The target is the nucleoid-associated protein Bind_0255 from Beijerinckia indica subsp. indica.

Target sequence: MKDMMGLLKQAQAMQAKVQDMQAALEQITVEGHAGGGLVKITLTVKGQIRSVSIDPSLLKPEEKEIVEDLVALAYENARHQAEQIMEEKMREVTGGMQLPF

Starting nanobody, numbered sequentially along the chain: EVQLLESGGGEVQPGGSLRLSCAASGFTLSDYSMSWYRQAPGKQREWVSIILRSGIPIYAESVKGRFTISRDNAKNTLYLQMSSLRAEDTAVYYCARISPKRGHPLRPEAADYWGQGTLVTVKP

Predicted structure:
């Protein structure tokens, strides 16, 4: 049917645009910070870690657990930024069409 | 007996400043990492800042650049200087002593003693 073939064609075009966007997202990074910049984590928007930076003032055995907590906070900060960029890029690809969440 | 007593809360206009104090007794303040937490109505208690035993101050991202944690070891008192206050900073602020034995020093479960809190209200 003509309407069914049009829907398939539209779905295939959307799938191709989403695949192109996913490849482009590997080139976009965000930087999460914690502790006033004492810990920094760089992620790609797709969540791959590109770097971790820890200020040497924290590199003492007694500070192990504070470092672990700051790394987690820096990661969550970066992940939140990455999620915002992903949502923004998906809106661009879908022409503003909302996804089901 | 370990006690923590907060003071310095009050009402302030947006953009204003307040200095909170936490008088410690029953222990030497500089022997412990010390934290400030806050709890807004209907929300979970959230970490604001910690000063490590070494004196290194660390801040939550929401308050970085606006709040300064410090301590006066001679007075056995912890401070939180707050500036550029916003409506979202309205909360009860708590002073906490962080146990070295509990792990995860930024989580509330790491605190072995809490103050009773001091209310900060930033008027709209």
């Amino acid at each position: 049917m003509k309407d069914m073939m049009g829907l398939l064609k539209q779905a295939q075009a959307m799938q191709a645009k989403v695949q192109d966007m996913q490849a482009a997202l590997e080139q976009i990074t965000v930087e999460g910070h914690a502790g006033g910049g004492l810990v920094k984590i760089t992620l790609t928007v797709k969540g791959q870690i590109r770097s971790v930076s820890i200020d040497p003032s924290l590199l003492k055995p007694e500070e192990k657990e504070i470092v672990e907590d700051l790394v987690a906070l820096a990661y969550e900060n970066a992940r939140h930024q990455a999620e915002q960029i992903m949502e923004e890029k998906m809106r661009e690809v879908t022409g503003g069409m909302q996804l089901p969440f | 007996e370990v006690q923590l007593l907060e003071s310095g809360g009050g009402e302030v206009q947006p953009g204003g400043s307040l200095r909170l104090s936490c008088a410690a007794s029953g222990f030497t303040l500089s022997d412990y990492s010390m934290s400030w937490y806050r709890q807004a109505p209907g929300k979970q208690r959230e970490w604001v800042s910690i000063i490590l035993r070494s004196g290194i101050p660390i801040y939550a991202e929401s308050v970085k650049g606006r709040f300064t944690i410090s301590r006066d070891n001679a007075k056995n008192t912890l401070y939180l200087q707050m500036s550029s206050l916003r409506a979202e900073d309205t909360a009860v602020y708590y002073c906490a002593r962080i146990s070295p034995k509990r792990g995860h020093p930024l989580r509330p479960e790491a605190a072995d003693y809490w103050g009773q809190g001091t209310l900060v209200t930033v008027k709209p």

All structures, and all verdicts on binding, are computed rather than measured.

## Mutant 1: Ile56Met/Arg102Ala

Does Ile56Met/Arg102Ala retain less affinity than the starting design, our first baseline?

Result: No, it is predicted to hold more, and it becomes the baseline. In CDR2, Ile56 rests on target Ser57, whereas the longer Met56 reaches target Leu58. In CDR3, Arg102 has no stable partner and Ala102 only grazes target Glu65. Binder Glu61 gains packing and a hydrogen bond with target Ala34, while binder Ile58 and Leu106 leave target Ile66. This comparison cannot divide the credit between the mutations.

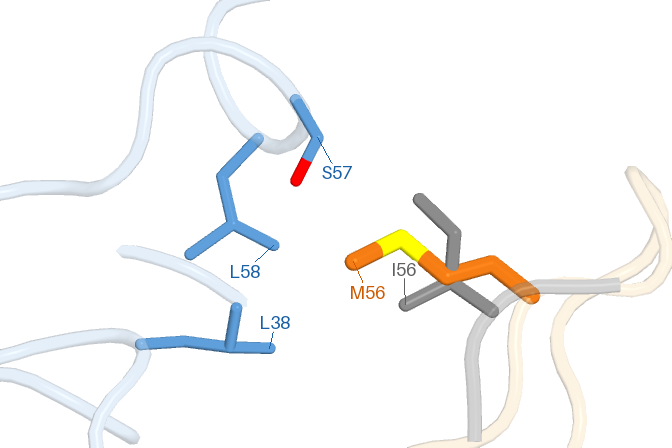
Ile56Met beside target Leu38, Ser57 and Leu58, with the old side chain gray, the new one orange and target residues blue. Throughout, dashed lines are the polar contacts of just the one model drawn; the text counts only contacts that most of the models share.

## Mutant 2: His104Asn

Can you tell whether His104Asn damages the interface?

Result: Yes, predicted binding suffers badly. His104 in CDR3 hydrogen-bonds to target Asp69, and the mutant cannot be placed reliably on the target. Asparagine can also donate a hydrogen bond, but may be too short here.

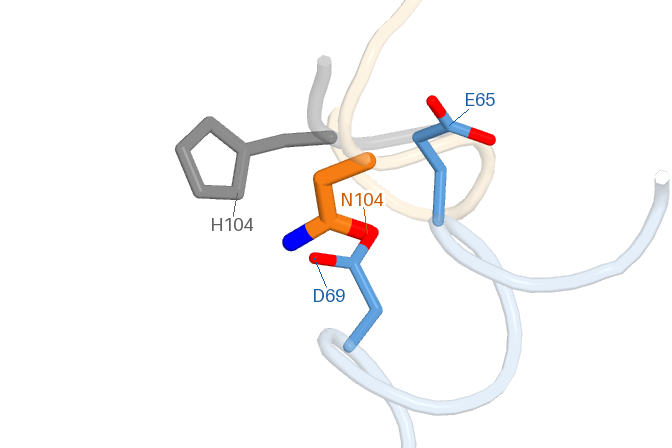
His104Asn, overlaid on the baseline pose, near target Glu65 and Asp69.

## Mutant 3: Leu106Tyr

If we make Leu106Tyr, do we lose affinity?

Result: Yes, predicted affinity falls sharply. Leu106 in CDR3 lies against target Asp69 and Leu70, and its backbone hydrogen-bonds to that aspartate. With tyrosine, no convincing complex emerges, perhaps because the ring is too bulky.

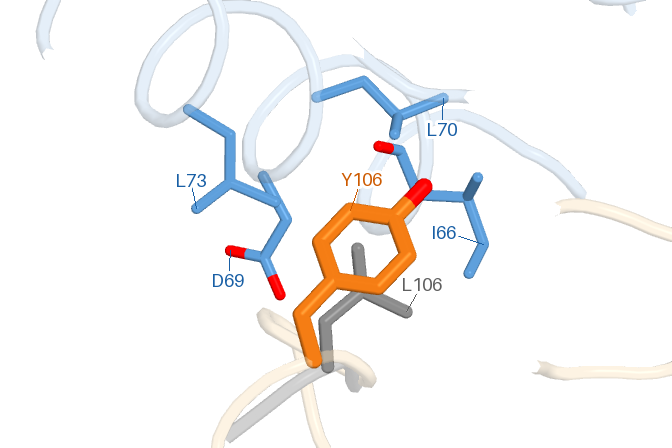
Leu106Tyr, overlaid on the baseline pose, among target Ile66, Asp69, Leu70 and Leu73.

## Mutant 4: Pro105His

Any binding penalty from Pro105His?

Result: Yes, a large predicted penalty. Pro105 in CDR3 sits against Glu65 and Ile66 on a target helix, while the mutant's placement is uncertain. Proline is compact and restrains the backbone, and histidine probably replaces neither property.

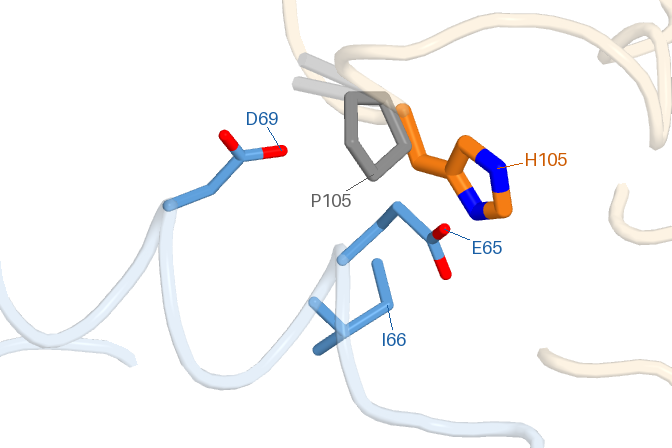
Pro105His beside target Glu65, Ile66 and Asp69.

## Mutant 5: Ser54Asp/Gly103Lys

Is Ser54Asp/Gly103Lys likely to make the binder stickier?

Result: Yes, it is predicted to be stickier, and both mutations join the baseline. Ser54 in CDR2 only brushes target Glu63, but Asp54 forms a salt bridge with target Lys60. Binder Leu52 also gains contact with target Glu63. CDR3 position 103 skims target Glu65 and Asp69 before and after. The bridge is a plausible cause, though a lysine near those acids may help too.

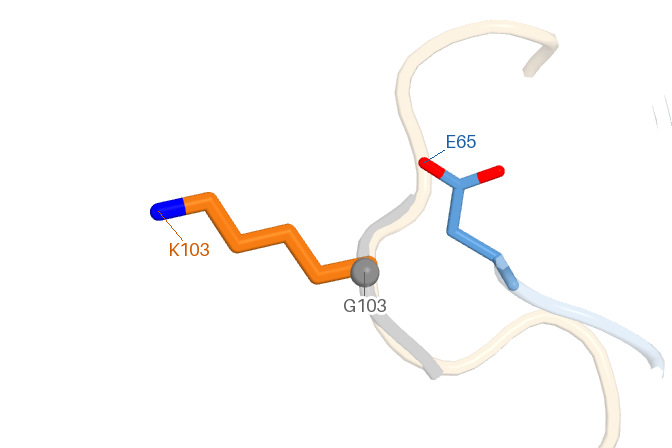
Gly103Lys near target Glu65.

## Mutant 6: Met56Ile/Pro105Thr

Does Met56Ile/Pro105Thr retain less affinity than the baseline?

Result: Yes, it is predicted to retain far less. In the baseline, Met56 covers target Ser57 and Leu58, and Pro105 meets target Glu65 and Ile66. The mutant has no dependable bound arrangement, and either mutation could be responsible.

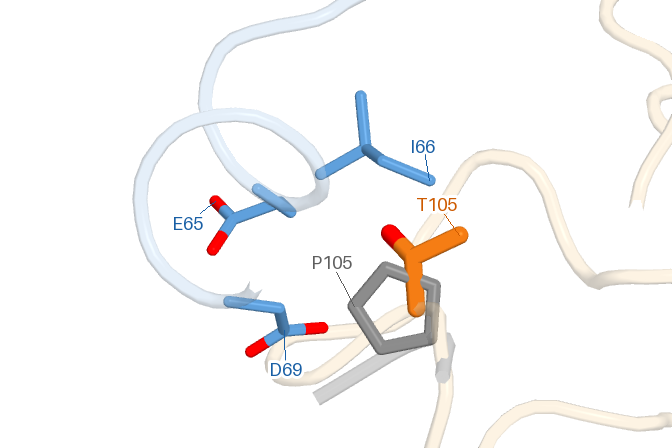
Pro105Thr with target Glu65, Ile66 and Asp69.

## Mutant 7: Asp54Trp/Met56Ile

Would you say Asp54Trp/Met56Ile damages the interface?

Result: Yes, modelled binding suffers greatly. Trp54 leans on target Glu62 and Glu63 and hydrogen-bonds to the latter, but the salt bridge to target Lys60 is gone. Ile56 loses target Leu58 and scarcely reaches Ser57. The ring's new contacts apparently cannot repay these losses.

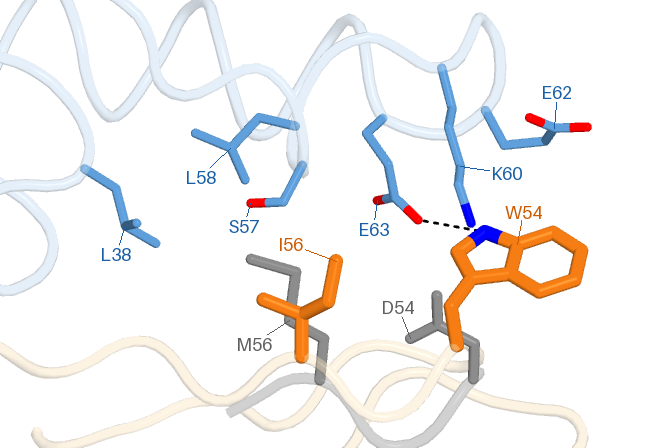
Asp54Trp/Met56Ile with target Ser57, Leu58, Lys60, Glu62 and Glu63.

## Mutant 8: Lys103Asn/Leu106Tyr

If we make Lys103Asn/Leu106Tyr, do we lose affinity?

Result: Yes, computed affinity drops steeply. Lys103 has only glancing contacts to lose, whereas Leu106 engages target Asp69 and Leu70. No reliable complex is found. Leu106Tyr alone behaves similarly, so we learn little about Asn103.

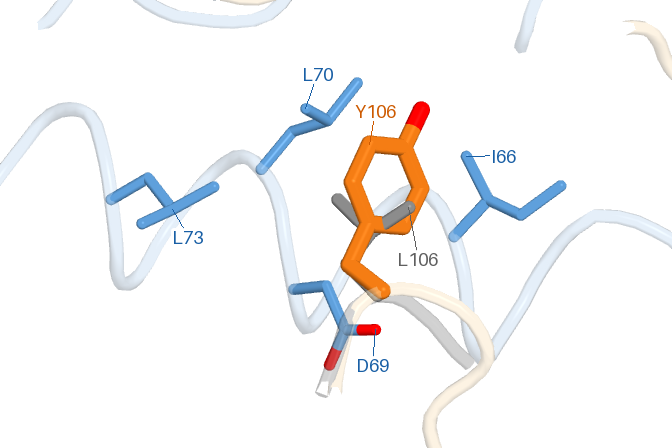
Leu106Tyr beside target Ile66, Asp69, Leu70 and Leu73.

## Mutant 9: Ile58Met

Any binding penalty from Ile58Met?

Result: Yes, a heavy one is predicted. Ile58 in CDR2 nestles against target Gly35, Leu38 and Leu70, and methionine leaves the binding mode unresolved. Both residues are hydrophobic, which suggests that isoleucine's branched shape matters.

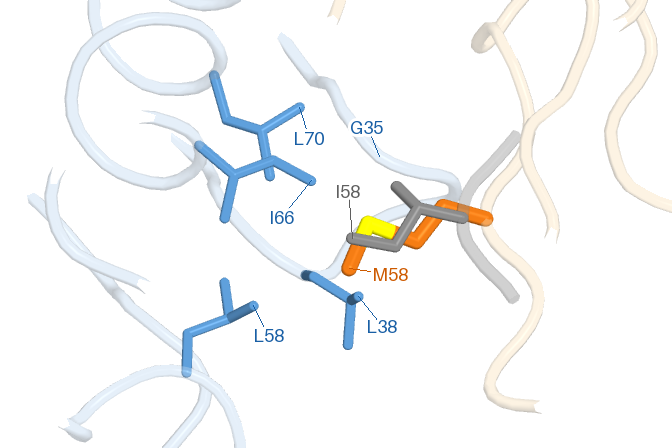
Ile58Met among target Gly35, Leu38, Ile66 and Leu70.

## Mutant 10: Asp54Tyr

Is Asp54Tyr likely to make the binder stickier?

Result: No, it is expected to be less sticky. Tyr54 lies against target Lys60 and Glu63 but lacks aspartate's charge and cannot form the salt bridge. On this charged loop, pairing charges seems worth more than aromatic packing.

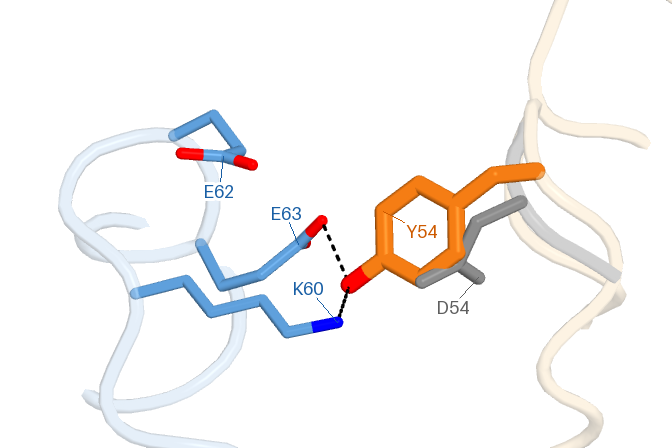
Asp54Tyr near target Lys60, Glu62 and Glu63.

## Mutant 11: Leu106Lys

Does Leu106Lys retain less affinity than the baseline?

Result: Yes, far less in the prediction. Although leucine's partners include the acidic target Asp69, lysine yields no trustworthy complex. Its charge may be poorly accommodated beside the nonpolar target Leu70.

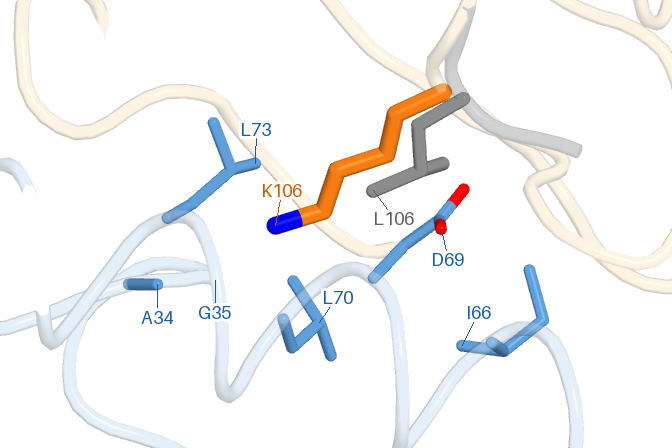
Leu106Lys, overlaid on the baseline pose, with target Ile66, Asp69, Leu70 and Leu73.

## Mutant 12: Pro105Leu

Can you tell whether Pro105Leu damages the interface?

Result: Yes, predicted binding suffers severely. Leu105 keeps proline's partners and adds a backbone hydrogen bond to target Asp69, while binder Ile58 and Leu106 regain target Ile66. However, binder Leu52 loses target Glu63 and Ile66, binder Leu106 loses target Leu70, and binder Asp54 approaches the like-charged target Glu63. A local gain seems to disturb the wider fit.

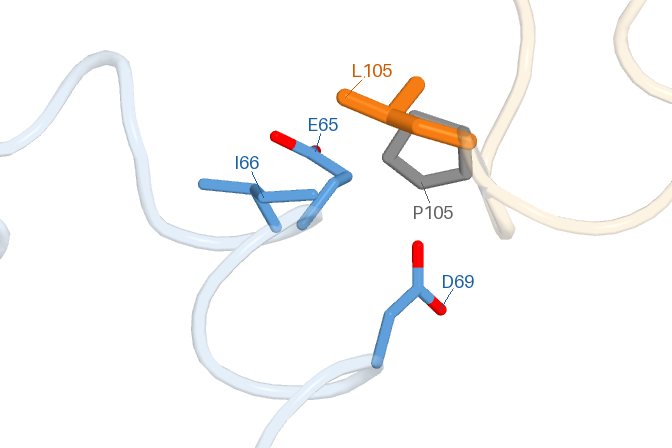
Pro105Leu beside target Glu65, Ile66 and Asp69.

## Mutant 13: Met56Ile

If we make Met56Ile alone, do we lose affinity?

Result: Yes, predicted affinity falls. Isoleucine keeps target Ser57 but loses Leu58, and binder Asp54 ends up near the negative target Glu63. This isolates position 56 and suggests that methionine's reach is useful.

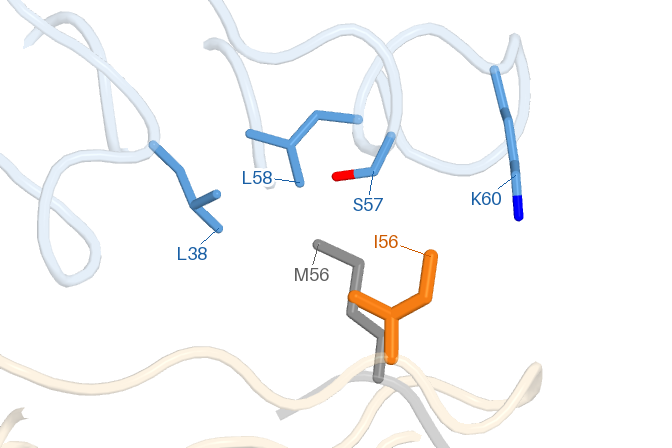
Met56Ile with target Leu38, Ser57, Leu58 and Lys60.

## Mutant 14: Pro105Ser

Any binding penalty from Pro105Ser?

Result: Yes, a large computed penalty. The Ser105 backbone hydrogen-bonds to target Asp69, but proline's packing against target Glu65 and Ile66 disappears. Target Ile66 also loses binder Leu52 while gaining binder Leu106. Again, a hydrogen bond appears to be a poor substitute for proline's fit.

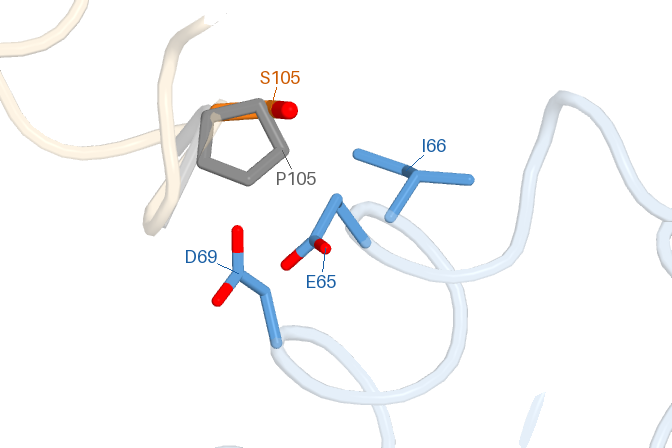
Pro105Ser near target Glu65, Ile66 and Asp69.

## Mutant 15: Ile50Val/Leu106Gly

Is Ile50Val/Leu106Gly likely to make the binder stickier?

Result: No, it is predicted to be much less sticky. Ile50 in CDR2 only grazes target Ile66, while Leu106Gly removes the side chain that meets target Asp69 and Leu70. The mutant cannot be positioned with confidence. Glycine is the likelier culprit, but neither mutation is tested alone.

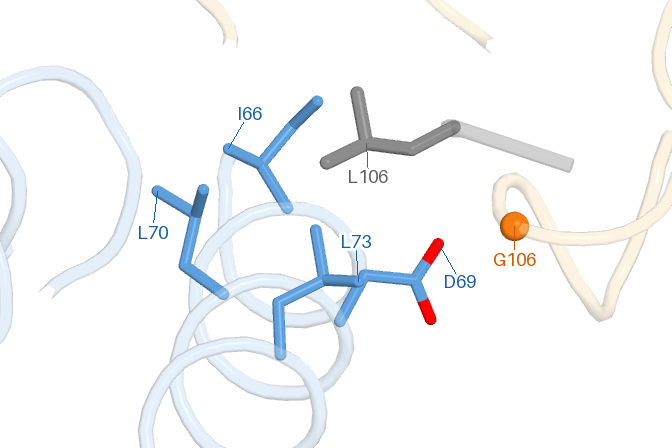
Leu106Gly with target Ile66, Asp69, Leu70 and Leu73.

## Mutant 16: Leu52Phe

Does Leu52Phe retain less affinity than the baseline?

Result: Yes, its expected affinity is far lower. Leu52 in CDR2 fits against target Glu63 and Ile66. Phenylalanine gives no well-defined complex, possibly because its rigid ring needs more room.

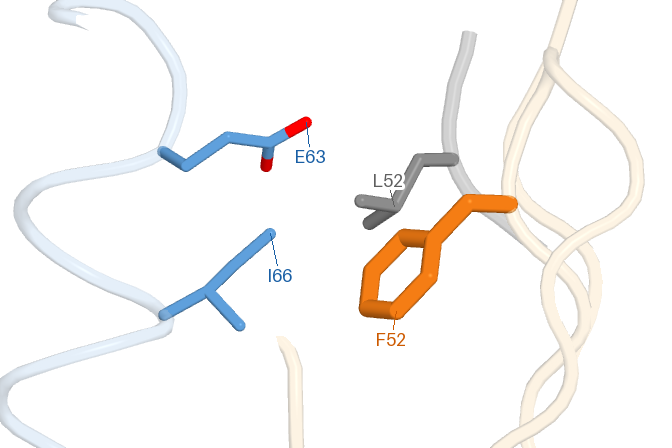
Leu52Phe beside target Glu63 and Ile66.

## Mutant 17: Ile58Pro

Would you say Ile58Pro damages the interface?

Result: Yes, modelled binding suffers heavily. Pro58 keeps target Gly35, Leu38 and Leu70, and binder Tyr59 gains a backbone hydrogen bond with that glycine. Yet binder Leu52 loses target Ile66, and binder Met56 loses target Ser57 and Leu58. Proline may reshape CDR2 at its neighbors' expense.

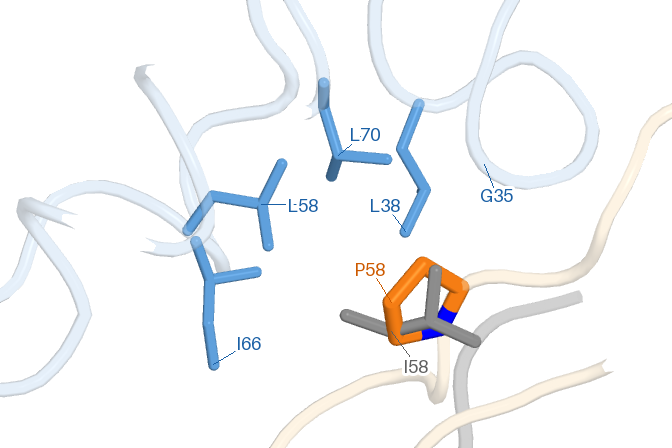
Ile58Pro among target Gly35, Leu38, Leu58, Ile66 and Leu70.

## Mutant 18: Leu52Lys/Tyr59Gln

If we make Leu52Lys/Tyr59Gln, do we lose affinity?

Result: Yes, predicted affinity falls a long way. Lys52 stays on target Ile66 and forms a salt bridge with Glu63, while Gln59 in CDR2 preserves tyrosine's backbone hydrogen bond to target Gly36. Binder Leu106 gains target Ile66. Binder Asp54 does move near the like-charged target Glu63, but the contacts do not readily explain so large a loss.

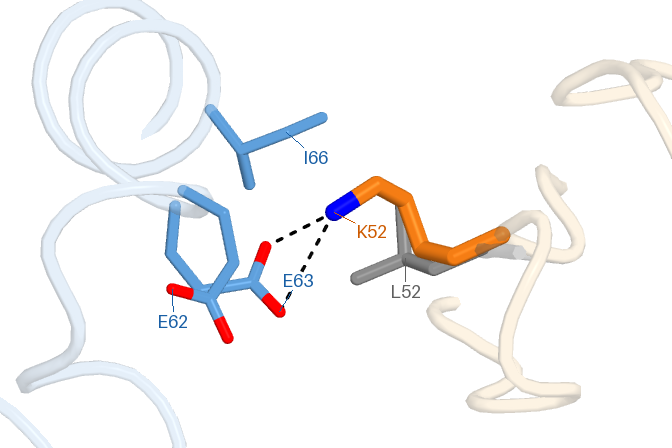
Leu52Lys with target Glu62, Glu63 and Ile66.

## Mutant 19: Ser33Lys

Any binding penalty from Ser33Lys?

Result: None; it is a predicted bonus, and the mutation is kept. Ser33 in CDR1 makes no lasting contact, whereas Lys33 forms a salt bridge with target Glu63 and lies against Ile66. Lysine's charged tip and hydrocarbon stem seem to suit this mixed surface, and from here it reaches both residues with binder Leu52 still in place.

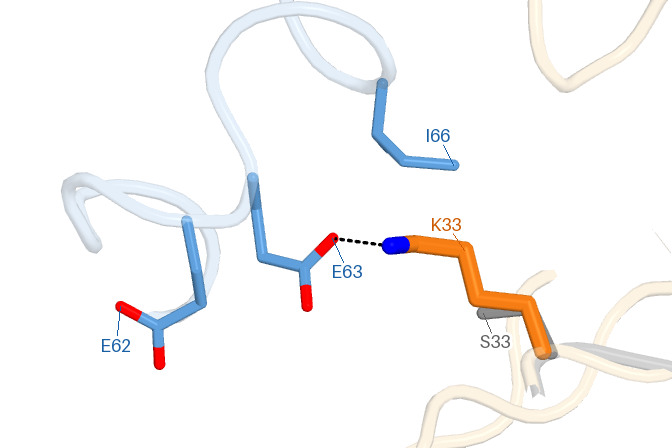
Ser33Lys with target Glu62, Glu63 and Ile66.

## What the target wants

The best design carries Ser33Lys/Ser54Asp/Ile56Met/Arg102Ala/Gly103Lys and is predicted to bind far better than the start.

Final sequence: EVQLLESGGGEVQPGGSLRLSCAASGFTLSDYKMSWYRQAPGKQREWVSIILRDGMPIYAESVKGRFTISRDNAKNTLYLQMSSLRAEDTAVYYCARISPKAKHPLRPEAADYWGQGTLVTVKP

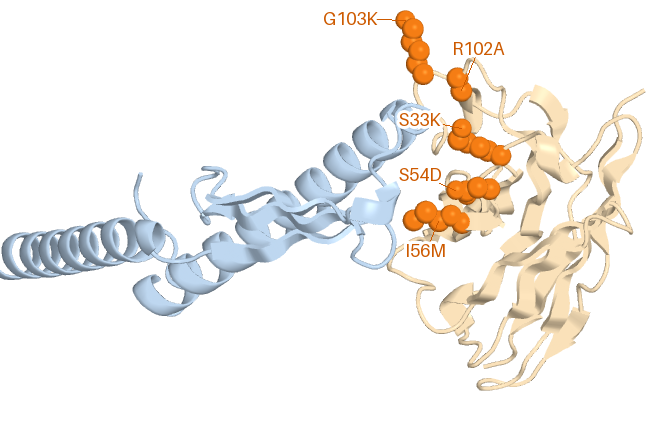
The whole final complex, with the target pale blue, the binder pale orange and side chains that differ from the start as orange spheres.

The predictions favor a closely fitted center. In CDR3, that means His104 hydrogen-bonding to target Asp69, a compact Pro105 against target Glu65 and Ile66, and an aliphatic Leu106 against target Asp69 and Leu70. In CDR2, it means Leu52 on target Glu63 and Ile66, a branched Ile58 on target Gly35, Leu38 and Leu70, and a long Met56 reaching target Leu58. Binder Tyr59, Glu61 and Lys64 engage the target stretch from His33 to Gly37, though none is varied alone.

Around that center, the predictions favor complementary charges: binder Lys33 for target Glu63, and binder Asp54 for target Lys60. The separate contributions of binder Ala102 and Lys103 remain unknown.

Among the binder mutations tried, the predictions disfavor aromatic rings at 52, 54 and 106, lysine at 106, isoleucine at 56, and every replacement of Ile58, His104 or Pro105. They also caution against gaining a hydrogen bond at the cost of the surrounding packing.